Mutations in a minibinder directed at a HicB-like antitoxin

The target is the HicB-like antitoxin of toxin-antitoxin system domain-containing protein from Saezia sanguinis.

Target sequence: MKFPIRIRQEENELILDAVPAFAIVLNYRVLDTVRGQSVEEVEQKTKKLLSDTLHRFILADEYVGLPRMLSIYQKSELQVAEHNKIWTTVDIEVDDLALPVEQTSVTLPADLVKKLQAMASTIDSSVDMMLTVLLAHTRAEYKKD

Starting minibinder sequence: MSEYLKDKVSREEMKEAYRELLAAAREAIKKYGKGNKEKIAAAMDKVIEELAKKYGLTKHEVSLMSDAGLILVDEE

Here is the predicted structure of the unmutated complex.
Amino acid sequence: MKFPIRIRQEENELILDAVPAFAIVLNYRVLDTVRGQSVEEVEQKTKKLLSDTLHRFILADEYVGLPRMLSIYQKSELQVAEHNKIWTTVDIEVDDLALPVEQTSVTLPADLVKKLQAMASTIDSSVDMMLTVLLAHTRAEYKKD
Amino acid sequence: MSEYLKDKVSREEMKEAYRELLAAAREAIKKYGKGNKEKIAAAMDKVIEELAKKYGLTKHEVSLMSDAGLILVDEE
């Protein structure tokens, strides 16, 4: 699953400016701790931050507001207008979460399977990672009740 | 100490910040053309400064507030 991130340049370093999909749920003080001399260095540090964050959220049954992430790719006209900022992505898959995995088989209505595959493709995600996020979100909602 | 946007501004304020920045970007694109990134960025920065004063936030916090607002408007 490719998460959009924004990086800003300040004097002699690059700093993580935002992870919009996590804007509501992330302690934003953590963003300023992610710094580097290249986009790749910031990308790698951000990937670790988000993988650790998702790992913690899933283990704690915390709210994961990631279903709204899909709209960031489609509605962000602000990306065009930003000067001195760099938009890129970090790719996080199930293996990056460092959680125990178990394989299972399911039978679903064919149109639902096609919709799930299309959603995953739209954001360059595996179906496994898409389901992981959707199920973690749904499980967190049950805990609220 | 927790530094979460939800502790500083309401969900409606986040949505309004997004709408104001989006409107400023669209107006500047219409006036100057999509390729004039410097004038578009200056127009957006002016709105960011105004919102920072209004809410007692940093410019960076306002930028994050707008990111959150984008997510919340999408829920509608």
């Amino acid at each position: 699953m490719k998460f959009p991130i924004r990086i800003r340049q300040e004097e002699n370093e690059l700093i993580l400016d935002a992870v919009p999909a996590f804007a509501i749920v992330l302690n934003y003080r953590v963003l300023d701790t992610v710094r580097g001399q290249s986009v790749e260095e910031v990308e790698q540090k951000t990937k670790k931050l988000l993988s650790d964050t998702l790992h913690r959220f899933i283990l704690a049954d915390e709210y994961v507001g990631l279903p709204r992430m899909l709209s960031i790719y489609q509605k962000s006209e602000l990306q065009v207008a930003e000067h001195n900022k760099i938009w890129t992505t970090v790719d996080i898959e199930v293996d990056d979460l460092a959680l125990p995995v178990e394989q299972t088989s399911v039978t679903l209505p064919a149109d639902l399977v096609k919709k799930l595959q299309a959603m995953a493709s739209t954001i360059d995600s595996s179906v496994d990672m898409m389901l992981t996020v959707l199920l973690a979100h749904t499980r967190a909602e049950y805990k609220k009740d | 100490m927790s530094e979460y946007l939800k502790d500083k501004v309401s969900r409606e304020e986040m949505k309004e910040a997004y709408r104001e920045l989006l409107a400023a970007a669209r107006e500047a694109i219409k006036k100057y053309g999509k390729g004039n990134k410097e004038k578009i960025a200056a127009a957006m920065d002016k709105v960011i400064e105004e919102l920072a004063k209004k809410y007692g936030l940093t410019k960076h916090e306002v930028s994050l507030m707008s990111d959150a607002g984008l997510i919340l408007v999408d829920e509608e």

All structures and binding changes described here are computational predictions for each variant, not measurements.

The first design has isoleucine in place of Leu22, lysine in place of Met44 and aspartate in place of Glu75. Predicted binding is weaker than for the starting binder. Ile22 still rests against target Glu77, and Lys44 trades packing on target Ala81 for a salt bridge with Glu82. Asp75 loses the salt bridge and packing with target Arg68, perhaps because it is one methylene shorter than glutamate. The starting binder remains the parent sequence.

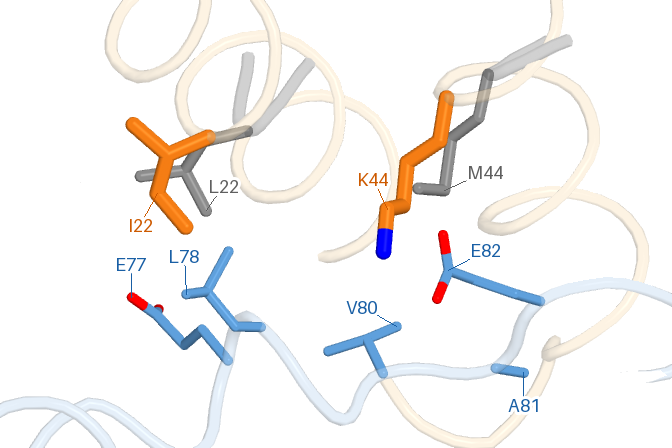
Lysine in place of Met44 and isoleucine in place of Leu22 near target Glu77, Ala81 and Glu82, with old side chains gray, new ones orange and target residues blue. These views use one predicted model apiece and draw its polar contacts as dashes; the description keeps to bonds found in a majority of the models.

With arginine in place of Lys8, aspartate in place of Glu61 and lysine in place of Leu64, predicted binding is greatly reduced. Binder positions 8 and 61 both lose their hydrogen bonds to target Tyr28, and the new arginine lies near the like charge of target Arg29. Leu64 packs against target Ala18, Tyr28 and Leu31; lysine keeps the Tyr28 contact and pairs with target Asp32, but also approaches target Arg8. Repulsion and lost contacts probably outweigh the new salt bridge, and the mutations are dropped.

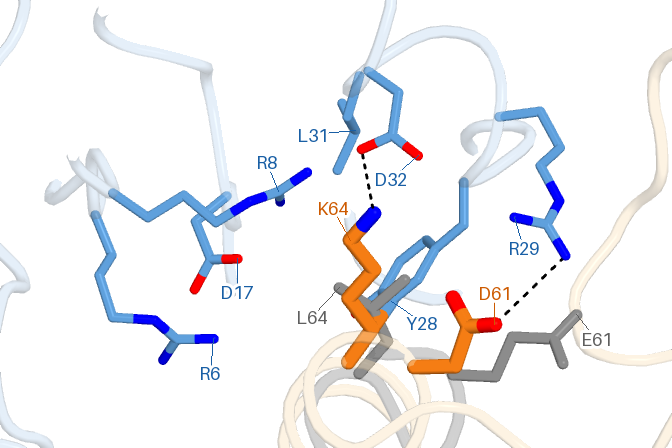
Lysine in place of Leu64 and aspartate in place of Glu61, with target Arg8, Tyr28, Leu31 and Asp32.

Alanine in place of Glu3, isoleucine in place of Leu22 and lysine in place of Met44 are together expected to help. In the binder's N-terminal loop, Ala3 gives up a side-chain hydrogen bond to target Tyr28 but keeps the backbone pairing and adds a backbone hydrogen bond to target Asn27. Ile22 shifts from target Glu77 to Leu78, while Lys44 engages target Glu82 and the Val80 backbone. The first design shares these two mutations, so the difference points to gaining Ala3, keeping Glu75, or both. This design becomes the parent sequence.

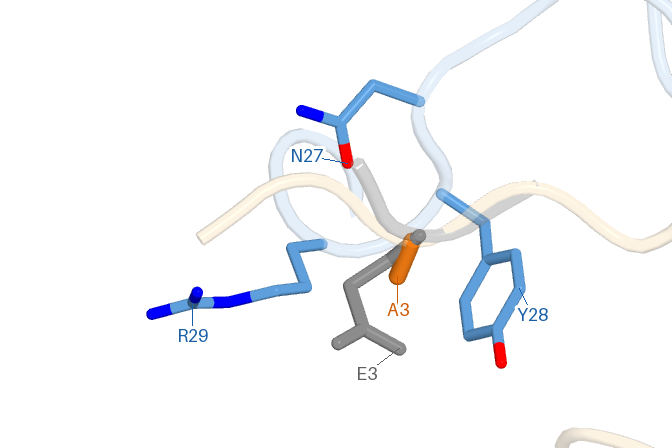
Alanine in place of Glu3, beside target Asn27, Tyr28 and Arg29.

The next design puts glutamate in place of Ser63 and lysine in place of Leu70, both in helix 3, and the modelled interface improves. Position 63 exchanges a hydrogen bond to target Arg6 for a salt bridge with target Lys85, which may compensate for its closeness to the acidic target Asp17. Leu70 only grazes target Ile72, and Lys70 has no stable partner. Elsewhere, binder Leu5, Met14 and Ile29 gain packing, while Ala41 leaves target His83 and Lys44 loses its salt bridge. Both mutations are carried forward.

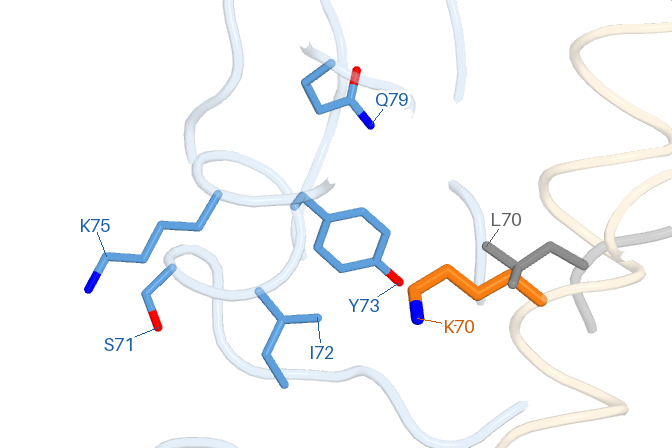
Lysine in place of Leu70, near target Ser71, Ile72 and Lys75.

Alanine in place of Leu5, tyrosine in place of Asp74 and aspartate in place of Glu75 make predicted binding much weaker. In the parent sequence, Leu5 lies against target Ala23 and Tyr28, Asp74 makes a backbone hydrogen bond to target Arg68, and Glu75 touches the target only lightly. The variant cannot be placed reliably, so lost loop packing and extra bulk near the helix end are only possible causes. None of the mutations is kept.

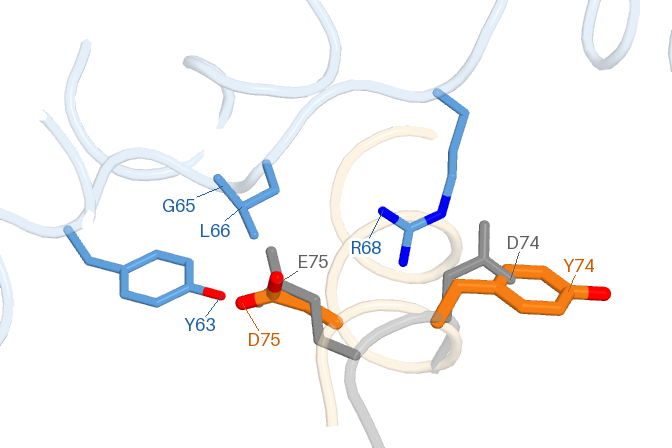
Tyrosine in place of Asp74 and aspartate in place of Glu75, overlaid on the parent pose near target Tyr63, Leu66 and Arg68.

A design with histidine in place of Lys8, arginine in place of Glu63 and tyrosine in place of Asp74 shows sharply reduced predicted binding. Its position on the target is uncertain. Histidine may not reproduce the hydrogen bond from Lys8 to target Tyr28, and Arg63 would present a positive charge to target Lys85, formerly a salt-bridge partner. Tyr74 recurs from the preceding design, but its own effect is not isolated. The parent sequence stands.

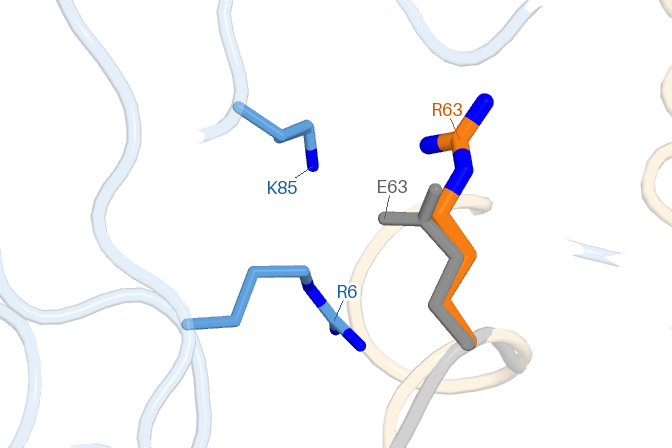
Arginine in place of Glu63, overlaid on the parent pose with target Arg6 and Lys85.

Phenylalanine in place of Ala3 and leucine in place of Lys37 leave predicted binding essentially unchanged. Phe3 preserves the backbone pairing with target Tyr28 and the packing on Tyr28 and Arg29, suggesting that these contacts need no large side chain. Leu37 meets target Ala81 as lysine does. Binder Leu5 and Met14 lose contact with target Ala23 and Ile24, respectively, and the parent sequence is retained.

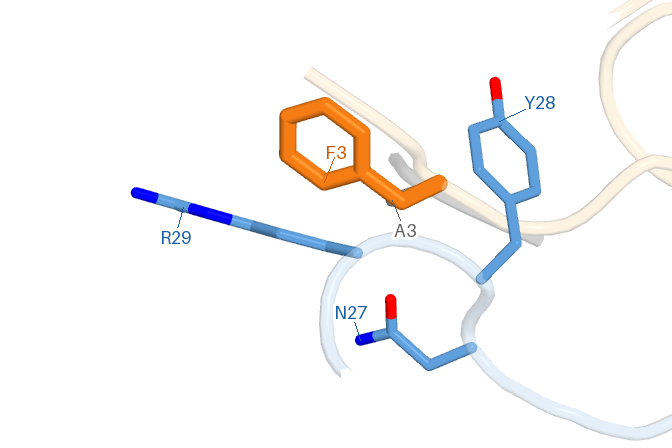
Phenylalanine in place of Ala3, with target Asn27, Tyr28 and Arg29.

When the binder carries methionine in place of Ile22, asparagine in place of Glu61 and aspartate in place of Glu63, the modelled interface deteriorates severely. In the parent sequence, Ile22 contacts target Glu77 and Leu78, Glu61 hydrogen-bonds to target Tyr28, and Glu63 pairs with target Lys85. Shorter side chains at 61 and 63 might not reach their partners, although no dependable pose is available to show this. The design is set aside.

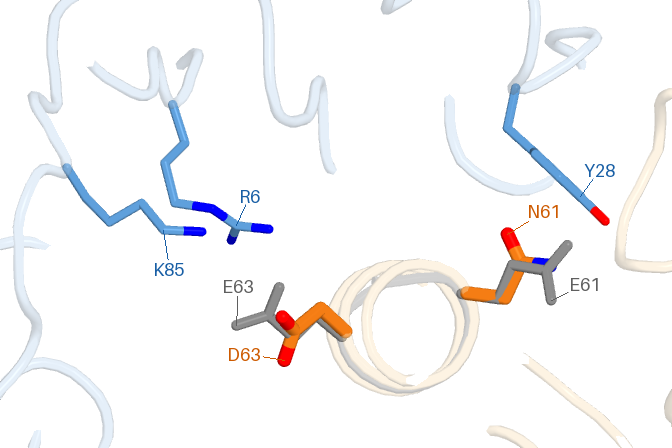
Aspartate in place of Glu63 and asparagine in place of Glu61, overlaid on the parent pose with target Arg6, Tyr28 and Lys85.

With asparagine in place of Lys6, glutamine in place of Arg11 and leucine in place of Ala41, predicted binding is stronger. Binder positions 6 and 11 only brush the target before and after. In helix 2, Ala41 scarcely reaches target Ala81, whereas Leu41 packs across the target loop of Ala81, Glu82 and His83. Better filling of this space is a plausible cause, though leucine is not tested alone. Binder Lys44 and Lys70 also gain contacts, while Leu5, Met14 and Ile40 lose some packing. All three mutations enter the parent sequence.

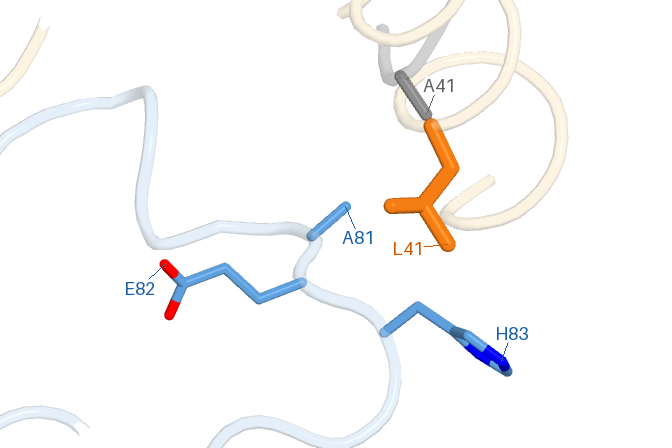
Leucine in place of Ala41, beside target Ala81, Glu82 and His83.

Serine in place of Tyr4, phenylalanine in place of Leu41 and methionine in place of Lys44 are expected to hurt considerably. No well-defined complex emerges. Serine removes the ring that lies on target Val25, Leu26 and Asn27, and methionine cannot supply lysine's hydrogen bonds to the target backbone at Leu78 and Ala81. Phenylalanine may also be too bulky for the space leucine occupies. The mutations are discarded.

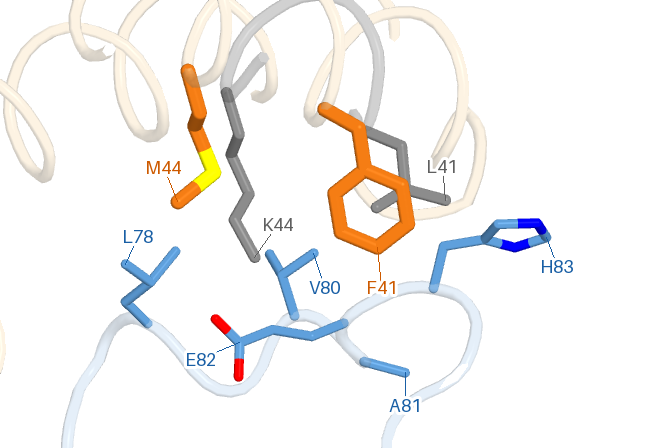
Phenylalanine in place of Leu41 and methionine in place of Lys44, with target Leu78, Ala81, Glu82 and His83.

Another design has glutamate in place of Leu41 and alanine in place of Leu72, and its predicted binding is far weaker. Glu41 keeps contact with target His83 but leaves Ala81 and Glu82, and Ala72 no longer reaches target Ile24. The binder shifts, with its Ala3 and Ile29 losing packing too. One or both leucines appear to steady the pose through nonpolar contact, and both stay in the parent sequence.

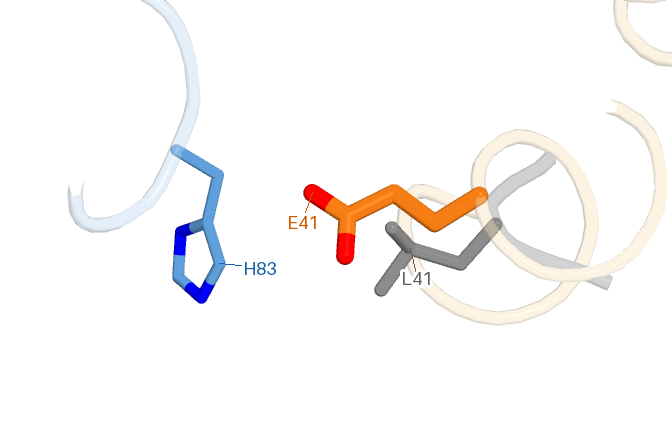
Glutamate in place of Leu41 near target His83, with the parent binder overlaid on the new pose.

For aspartate in place of Asn6, histidine in place of Tyr18 and phenylalanine in place of Lys70, predicted binding is markedly reduced. Asn6 is peripheral, but Tyr18 packs against target Leu78, and Lys70 by now hydrogen-bonds to the target backbone at Ser71 and Gln74. A phenylalanine side chain cannot donate such bonds, and histidine offers less nonpolar surface than tyrosine. Either could matter, but the variant's pose is unresolved. It is not carried forward.

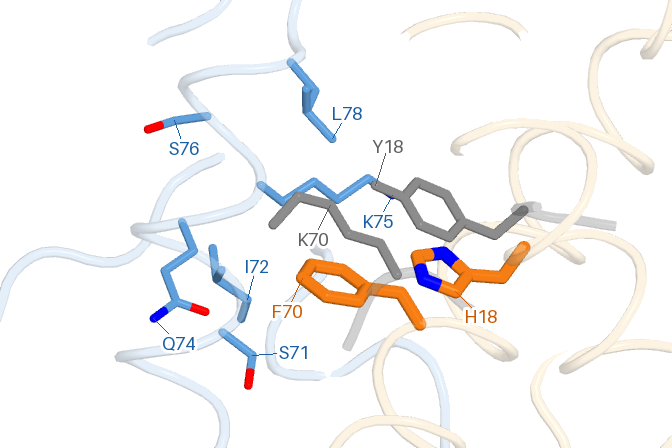
Phenylalanine in place of Lys70 and histidine in place of Tyr18, with target Ser71, Gln74, Ser76 and Leu78.

Tyrosine in place of Arg26 and tryptophan in place of Asp67 cause the modelled interface to deteriorate greatly. Arg26 forms a salt bridge with target Glu77, and Asp67 forms one with target Arg6. Neutral aromatic rings can replace neither charge pair, which may be why the variant finds no convincing placement. The parent sequence keeps both charged residues.

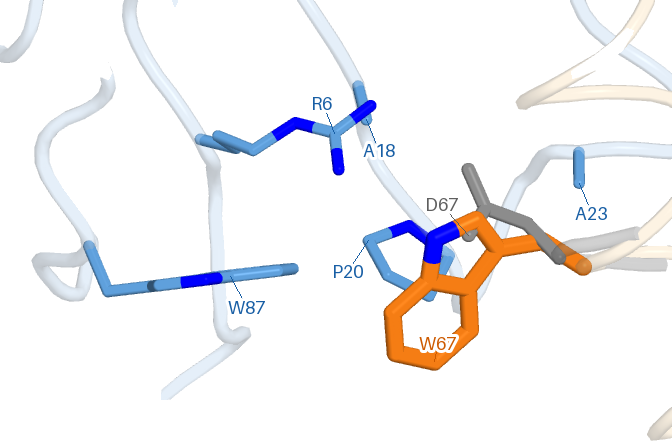
Tryptophan in place of Asp67, among target Arg6, Ala18, Pro20 and Trp87.

Combining phenylalanine in place of Tyr18, aspartate in place of Glu61 and valine in place of Asp67 is expected to hurt substantially. The new contacts cannot be assigned with confidence. Phe18 could in principle still pack against target Leu78, but Asp61 may fall short of target Tyr28, as in the second design, and Val67 has no charge to offer target Arg6. None of these mutations is adopted.

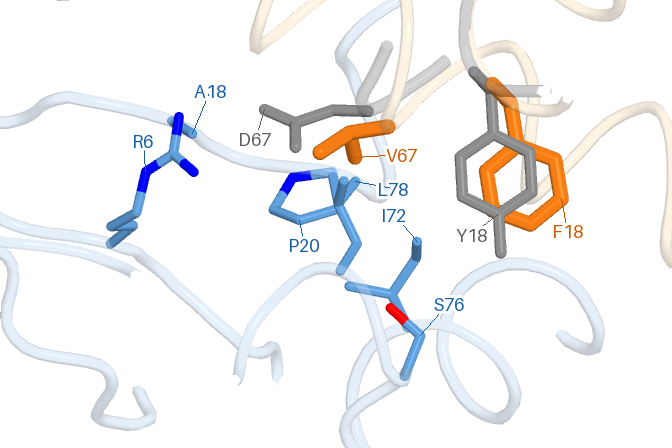
Valine in place of Asp67 and phenylalanine in place of Tyr18, with target Arg6, Pro20 and Leu78.

With tyrosine in place of Leu64 and arginine in place of Asp74, predicted binding is much weaker. Tyrosine may crowd the site leucine fills between target Ala18, Tyr28 and Leu31. Asp74 rests on target Ser71, and arginine would bring a positive charge toward a stretch that already holds target Arg68. Without a reliable pose, both explanations are tentative. The parent sequence is unaltered.

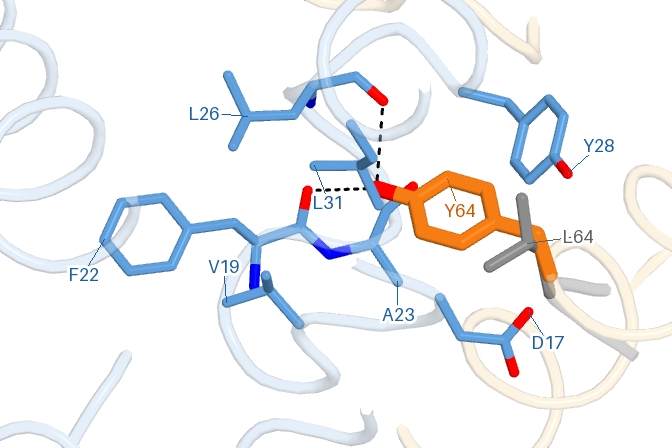
Tyrosine in place of Leu64, near target Asp17, Leu26, Tyr28 and Leu31.

Glycine in place of Leu21, valine in place of Ile22 and isoleucine in place of Leu41 give strongly reduced predicted binding. Gly21 and Val22 both lose target Leu78, and Ile41 keeps target Ala81 and His83 but not Glu82. Binder Tyr18 also leaves target Leu78, and binder Arg26 separates from target Glu77. Smaller side chains, together with glycine's low helix propensity, probably loosen this whole face of helix 1. The mutations are not kept.

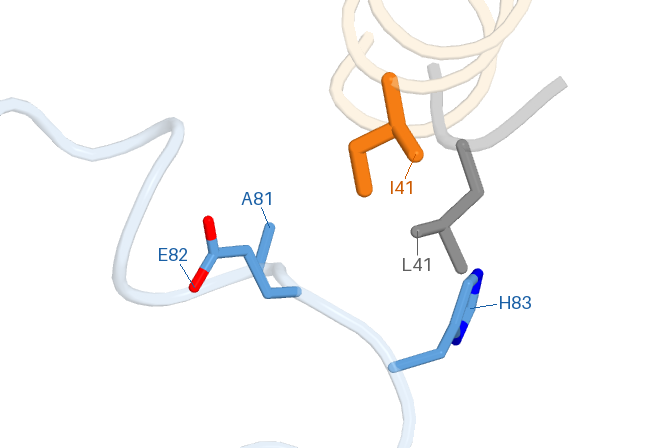
Isoleucine in place of Leu41, beside target Ala81, Glu82 and His83.

The best design overall is the ninth, whose accumulated mutations give it Ala3, Asn6, Gln11, Ile22, Leu41, Lys44, Glu63 and Lys70. Its predicted binding is far stronger than that of the starting binder, and its interface is modelled with confidence.

Final sequence: MSAYLNDKVSQEEMKEAYRELIAAAREAIKKYGKGNKEKILAAKDKVIEELAKKYGLTKHEVELMSDAGKILVDEE

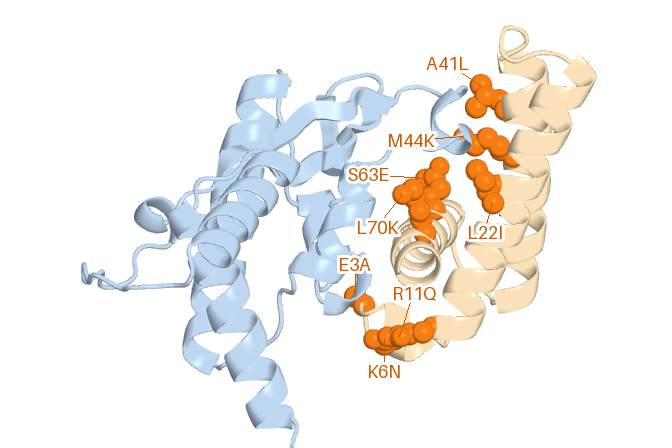
The final complex, with the target pale blue, the binder pale orange and side chains that differ from the start as orange spheres.

The predictions favor a binder that covers two target regions, although mutations always come in groups and individual roles are inferred. Around target Tyr28, they favor backbone pairing from binder position 3, where alanine suffices, packing from Tyr4 and Leu5, and hydrogen bonds from the long polar side chains of Lys8 and Glu61. Binder Leu64 and Leu72 add aliphatic contact, the latter on target Ile24. Along target Glu77 to His83, they favor substantial hydrophobic side chains at binder positions 18, 21, 22 and 41. Lysines at binder positions 44 and 70 supply hydrogen bonds to the target backbone, while binder Arg26, Glu63 and Asp67 complement target Glu77, Lys85 and Arg6, respectively.

The predictions disfavor combinations that shorten the binder's contacting glutamates, remove or reverse its paired charges, or trim its hydrophobic contacts. They also disfavor designs with charged or aromatic residues in place of binder Leu41 or Leu64, or bulky ones in place of binder Asp74.